The target is a crossover junction endodeoxyribonuclease RusA superfamily protein from Corynebacterium.

Target sequence: MTTWTMPLSYDKPPLTLNSRMHWAAKAKTVAAIRHEAATRARSMGIGAQDYITVQLHYRPRDRRIRDRSNLLGTQKPLLDGLVDAGVVPDDDDRYVDEHMPKIHPPSPEGPALWLTITIGDTP

Starting nanobody, numbered sequentially along its chain: QWQLVESGGGLVQAGGSLRLSCTASGFTVSKNETGWYRQTAGNEREWVAFIYKSTGIAYADSVKGRFTISRDNAKNTVYLQMNSLKPEDTAVYYCAAFHSYIYDMSWGQGTPVTVSS

Here is the predicted structure of the unmutated complex.
């Protein structure tokens, strides 16, 4: 198996790069996202890897125009959680290829948020 | 304490259908994220389907269009309707829920599904 799909407990991004929340609330949100990713990675049995590609996927409720780069606010803490779980030693270019988040069309199945983690080629 | 009990597994011929059930105790399925996973011998647990506490549902690409996840809040039960079954769907199927407070997942004991050709 070369790709894990990690469903997330949020059905929309809990944090975006342009969020205007108070710094303390933002810090709590970052910690929660990070901890969820670490917990799920450990529970799913994602072991140590030499190199991974990560991408956040968002399927919104509606077709409003959205800037996918703002989702990096959620993708970064998720990646930090993978580091915490020991999937890779650190989040830099030696170990991780971080793809731009993807925004999918709405679906009758409703909104969803998930992370793909691909066991990839070495750099 | 959180408990999840799966049922409905068994032997079925390719092209057939099964309905798995996951009954929860100690928590409410409508207020927690619940999903189905499956595992074959010697492999990691593979995600199959997920239902959000609010409205959203998501499926693995390998089962999309064939499997349907649903929830009966009055019975505190999550279902997986599996149609058009293939031999590659053979696995032990687990129900799981995510604990945001203790940073852990609760798992059921698993229910075996065998799809013969």
């Amino acid at each position: 198996m070369t790709t894990w799909t990690m469903p997330l407990s949020y059905d929309k991004p809990p944090l975006t790069l342009n969020s205007r929340m108070h710094w303390a609330a933002k810090a709590k949100t970052v910690a929660a996202i990070r901890h969820e990713a670490a917990t799920r990675a450990r529970s799913m049995g994602i072991g140590a890897q030499d190199y991974i590609t990560v991408q956040l996927h968002y399927r919104p409720r509606d077709r409003r125009i959205r800037d996918r780069s703002n989702l990096l606010g959620t993708q970064k803490p998720l990646l930090d959680g993978l580091v915490d779980a020991g999937v890779v030693p650190d989040d830099d270019d030696r170990y991780v290829d971080e793809h731009m988040p993807k925004i999918h069309p709405p679906s009758p199945e409703g909104p969803a948020l998930w992370l793909t983690i691909t066991i990839g080629d070495t750099p | 304490q959180w408990q999840l009990v799966e049922s409905g597994g068994g032997l079925v011929q390719a092209g057939g259908s099964l309905r798995l059930s996951c009954t929860a105790s100690g928590f409410t399925v409508s207020k927690n994220e619940t999903g189905w996973y499956r595992q074959t011998a010697g492999n990691e647990r593979e995600w199959v389907a997920f239902i959000y506490k609010s409205t959203g549902i998501a499926y693995a690409d390998s089962v999309k269009g064939r499997f349907t996840i649903s929830r009966d809040n009055a019975k505190n039960t999550v279902y997986l309707q599996m149609n058009s079954l293939k031999p590659e769907d053979t696995a032990v199927y687990y129900c799981a829920a995510f604990h945001s407070y203790i940073y852990d997942m609760s798992w059921g004991q698993g229910t075996p599904v065998t799809v013969s050709s």

All structures and effects on binding described here are computed predictions, and none has been checked by experiment.

## Mutant 1: F50Y

Binder F50, in CDR2, rests against target P7. Is F50Y expected to keep, gain or lose binding?

It is likely to lose binding, so the starting design remains the current lead. The mutant has no reliable modeled placement. The added hydroxyl may be unwelcome beside the nonpolar proline ring.

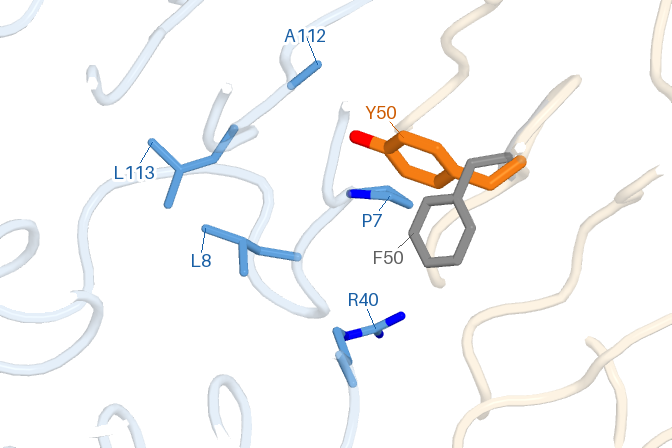
F50Y is overlaid on the earlier pose, with the old side chain gray, the new one orange and target P7, L8, R40, A112 and L113 blue. Throughout, dashed lines are the polar contacts of just the one model drawn; the description keeps to bonds found in a majority of the models.

## Mutant 2: Y52S

Y52 in CDR2 lies against target S9, Y10, D11 and A112 and hydrogen-bonds to the L113 backbone. Which way does predicted affinity move with Y52S?

Sharply downward, and the mutation is dropped. No convincing complex emerges. Serine plausibly offers too little surface to make up for the lost ring.

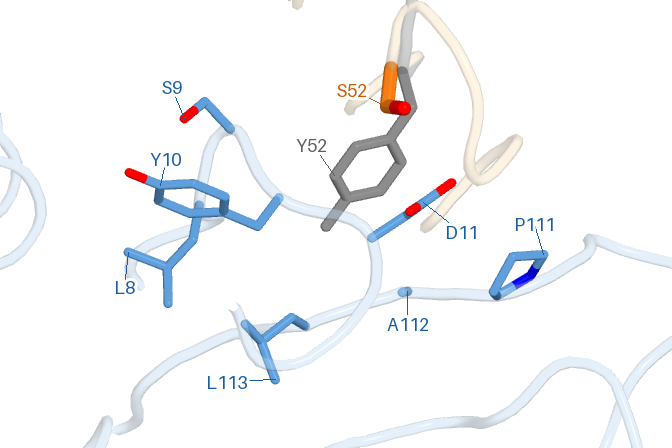
Y52S is laid onto the earlier pose, near target S9, Y10, D11, A112 and L113.

## Mutant 3: E33L

E33 in CDR1 touches S9 in a target loop. How does E33L affect the computed favorability of binding?

It is about unchanged, and the current lead stays. However, the nanobody docks differently, with its L33 against target L72. The tie therefore does not show that leucine can replace glutamate in the original arrangement.

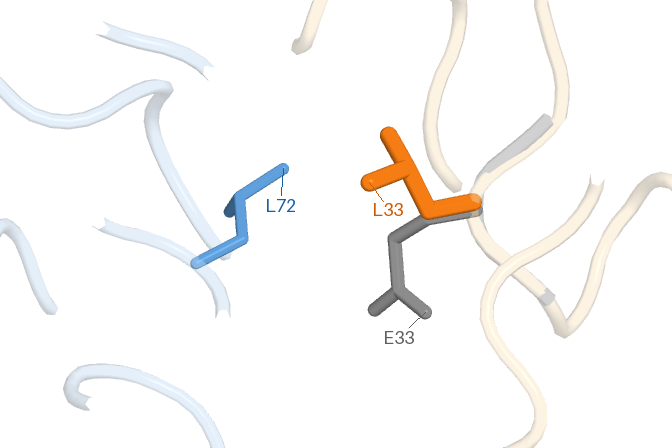
E33L appears beside target L72, with the old binder laid onto the new pose.

## Mutant 4: Y52T

Y52T removes the CDR2 tyrosine that touches target S9, Y10, D11 and A112 and bonds to the L113 backbone. If built, would this mutant be expected to beat the current lead?

Most likely, yes, and Y52T is carried forward. T52 only grazes target D11 and P111, while binder F50 gains contact with target A112. A smaller residue may let CDR2 settle closer, but serine fares badly, so shrinking alone is not the explanation. Threonine's extra methyl and branched shape may help hold the loop in place.

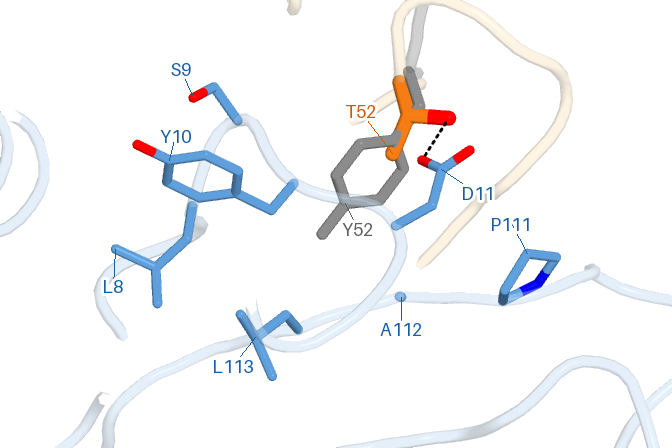
Y52T is shown with target residues including D11, P111 and A112.

## Mutant 5: M105F

In the current lead, M105 of CDR3 leans on R40 in a target helix. Hypothetically, would M105F make binding worse or better?

Much worse, by prediction, so methionine stays. The mutant cannot be placed with confidence. A flexible methionine can probably mold itself along the arginine where a rigid ring cannot.

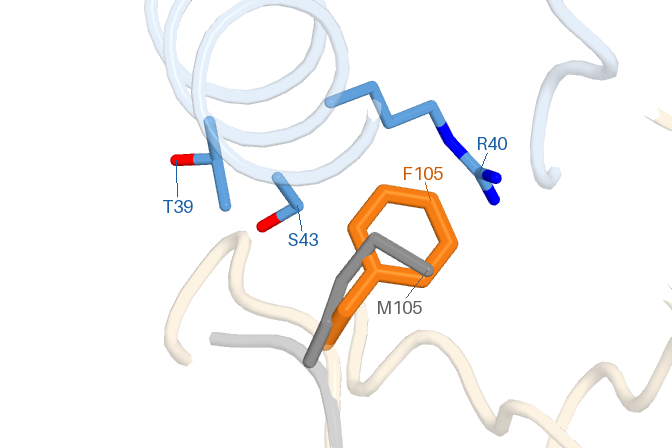
M105F is superimposed on the earlier pose beside target T39, R40 and S43.

## Mutant 6: A58T

A58 in CDR2 makes only light contact with target R59. Before A58T goes on an order sheet, is it predicted to hurt binding?

Yes, severely, and it is set aside. No dependable binding arrangement is found. Either the added bulk or the polar hydroxyl could be responsible, and this mutant alone cannot separate them.

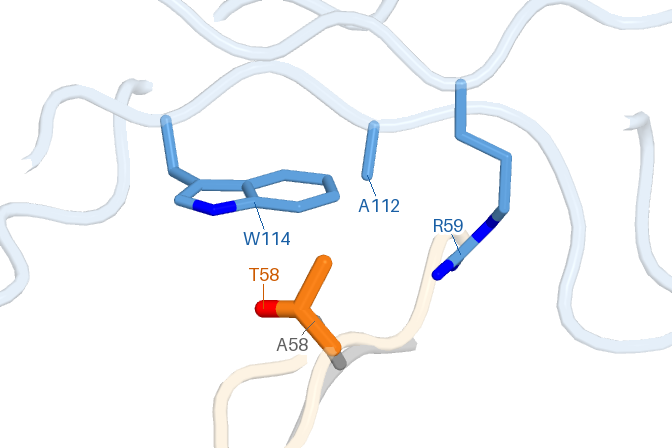
A58T is shown with target R59, A112 and W114.

## Mutant 7: T55K

T55 in CDR2 just brushes target E109. Should we expect T55K to keep, gain or lose binding?

It is likely to keep it, and the current lead is unchanged. K55 also only brushes E109, forming no salt bridge despite the opposite charges. The side chain probably faces mostly solvent.

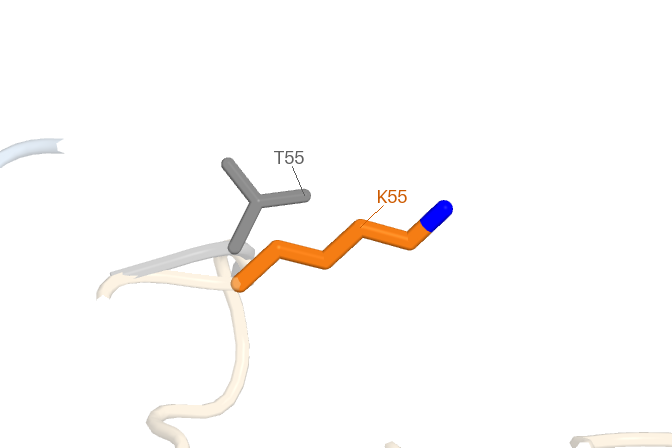
T55K is shown with no target residue near enough to draw.

## Mutant 8: G56M

G56 in CDR2 skims the target loop at E109, G110 and P111. In which direction does G56M move the modeled affinity?

Steeply downward, so glycine is retained. The mutant yields no trustworthy complex. There may be no room for a long side chain here, or the CDR2 turn may need backbone angles that glycine adopts most easily.

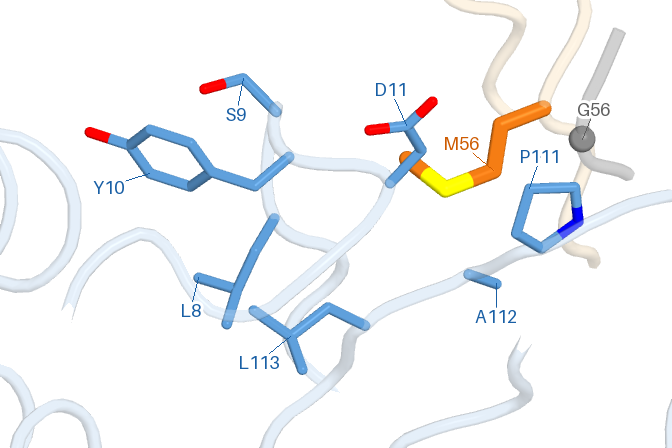
G56M is shown with target L8 through D11 and P111 through L113.

## Mutant 9: F50R

Binder F50 now sits against both P7 and A112 of the target. What does F50R do to the predicted favorability of binding?

It goes far down, and F50 stays. Where the mutant would sit is unresolved. Arginine likely brings a charge into a nonpolar patch that cannot repay the cost of stripping away its water.

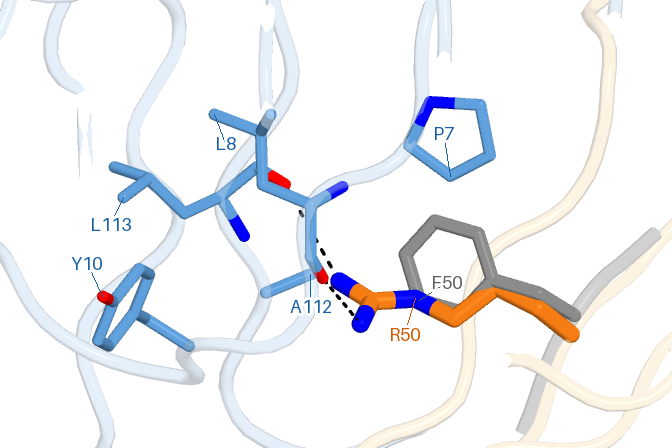
F50R is shown with target P7, L8, Y10, A112 and L113.

## Mutant 10: A58V

Binder A58 still scarcely reaches target R59. Assuming A58V were built, would it outdo the current lead in predicted binding?

Most likely, yes, by a wide margin, and A58V joins Y52T. V58 nestles against W114 on a target strand. Binder F50 also gains contact with W114, and framework W107 forms a hydrogen bond to target S43. Valine and threonine are nearly the same size and shape, so their opposite outcomes suggest that this spot rewards nonpolar surface and penalizes a hydroxyl.

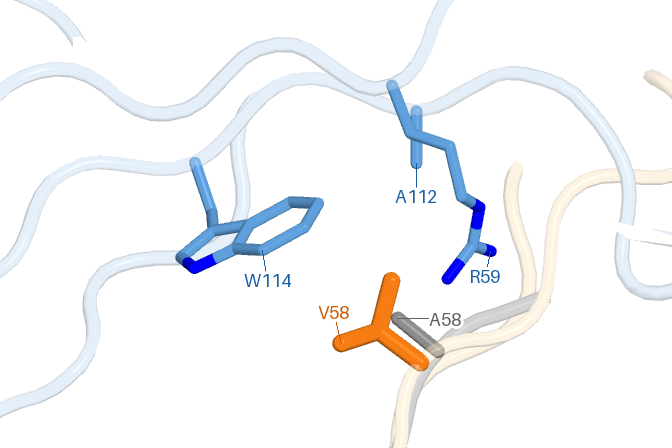
A58V is shown with target R59, A112 and W114.

## Mutant 11: S54K

S54 in CDR2 hydrogen-bonds to D11 in a target loop. Would S54K make the nanobody a worse or better binder?

Worse, according to the prediction, so serine stays. K54 loses the hydrogen bond and hardly meets D11. A short, well-placed hydroxyl seems to serve this aspartate better than a long side chain of opposite charge.

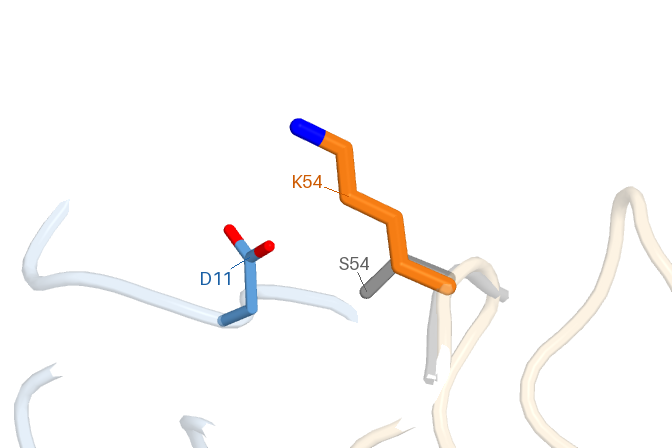
S54K is shown beside target D11.

## Mutant 12: I57V

I57 in CDR2 uses its backbone to hydrogen-bond with target R59 and with the backbone of target E109. Before ordering I57V, should we expect it to hurt binding?

No, it is predicted to help, and this mutant becomes the current lead. V57 keeps both bonds and adds close contact with E109. Being one carbon smaller may let it fit more snugly, while its branching still favors an extended backbone.

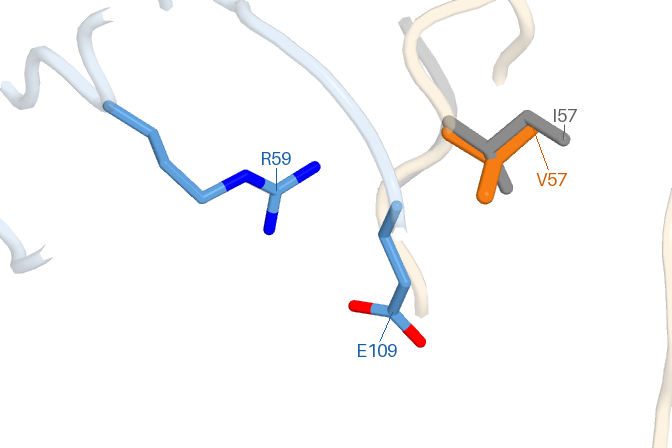
I57V is shown with target R59 and E109.

## Mutant 13: F50M

Binder F50 contacts target P7, A112 and W114 in the current lead. Is F50M expected to preserve, strengthen or weaken binding?

It is likely to weaken it greatly and is not kept. Of those three partners, M50 retains only P7. Binder E33 shifts from target P7 to S9, and binder W107 touches target S43 without its former hydrogen bond. Together with the tyrosine and arginine results, this suggests that the site needs a broad, wholly nonpolar ring.

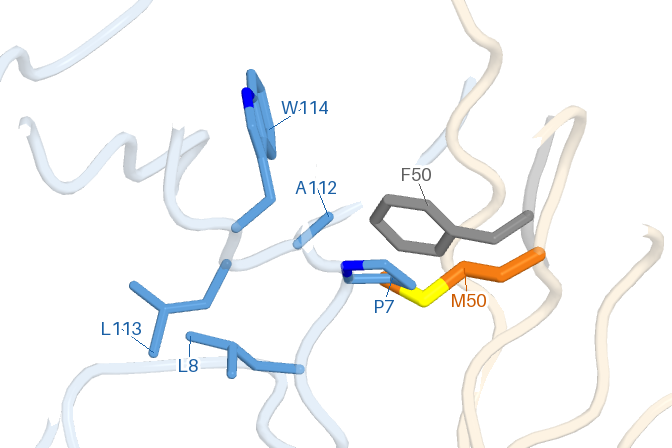
F50M is shown with target P7, L8, A112, L113 and W114.

## Mutant 14: T55G

Binder T55 remains in glancing contact with target E109. Where does the computed affinity go with T55G?

Essentially nowhere, so the current lead keeps threonine. G55 makes the same faint contact, and binder T52 gains a hydrogen bond to target D11 with no clear benefit. Since both lysine and glycine are tolerated, the side chain at 55 appears to matter little.

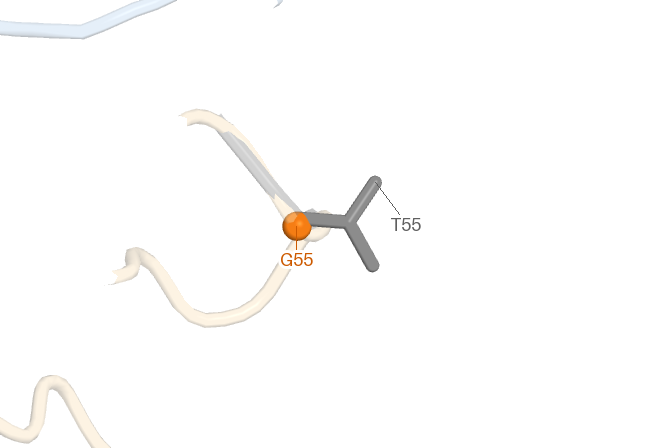
T55G is shown without target residues, as none lies close enough.

## Mutant 15: V57N

Binder V57 makes backbone hydrogen bonds to target R59 and E109 and also presses against E109. If V57N were made, would it be predicted to beat the current lead?

Probably not; it would fall short, and valine stays. N57 preserves both bonds but loses the snug contact with E109, and binder E33 loses target P7. Asparagine, polar and unbranched at its first side-chain carbon, probably fits less well. The side chain can matter even where the backbone makes the bonds.

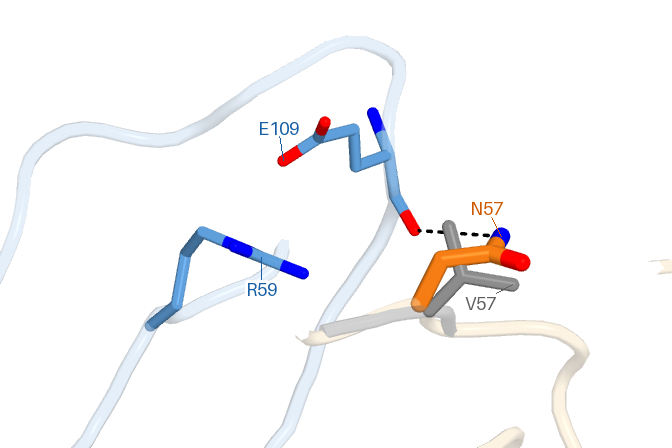
V57N is shown with target R59 and E109.

## Mutant 16: E33L

In the current lead, binder E33 lies against target P7 and forms a salt bridge with target R40. In this setting, would E33L make binding worse or better?

It is predicted to be far worse, so glutamate stays. No credible placement is found. Leucine cannot form the salt bridge, which likely explains the loss. The starting design lacks that bridge, and there the same mutation ties while docking differently, so a result in one background need not transfer to another.

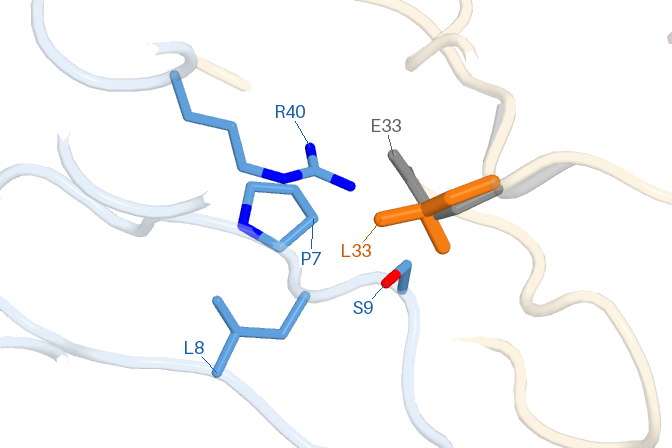
E33L is overlaid on the earlier pose with target P7, L8, S9 and R40.

## What the target favors

The best design carries Y52T, I57V and A58V. Its interface is modeled with confidence, and it is predicted to bind far better than the start.

Its sequence: QWQLVESGGGLVQAGGSLRLSCTASGFTVSKNETGWYRQTAGNEREWVAFITKSTGVVYADSVKGRFTISRDNAKNTVYLQMNSLKPEDTAVYYCAAFHSYIYDMSWGQGTPVTVSS

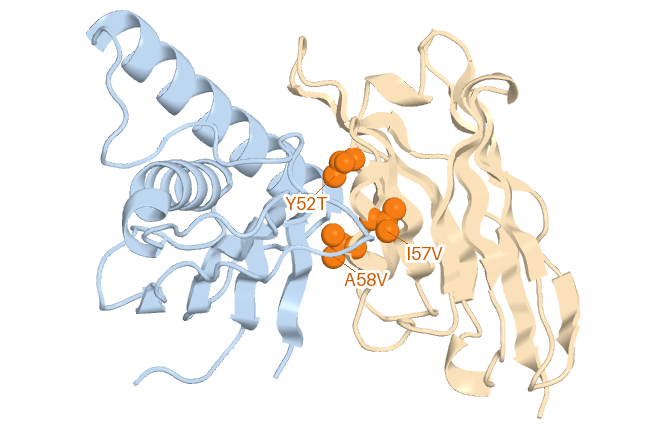
The final complex shows the target in pale blue and the binder in pale orange, with the side chains changed by Y52T, I57V and A58V as orange spheres.

The predictions favor a nonpolar CDR2 center, with phenylalanine at 50 spanning target P7, A112 and W114, and valine at 58 against W114. Around it they favor threonine at 52 beside target A112, serine at 54 bonding to target D11, glycine at 56, and valine at 57, whose backbone bonds to target R59 and E109. Binder position 55 tolerates both replacements tried.

On the target's helical side, they favor glutamate at 33 paired with R40 and flexible methionine at 105 along R40 and S43. Binder F98, Y103 and W107 also meet that side, while framework E44 and W47 cover target W4, T5 and P7, though no mutant tests these positions.

The predictions argue against replacing F50, putting polar side chains at 57 or 58, adding bulk at 56 or 105, shrinking 52 to serine, or removing the E33 salt bridge once it forms. They also give no reward for placing lysine at 54 or 55 simply because an acidic target residue is nearby.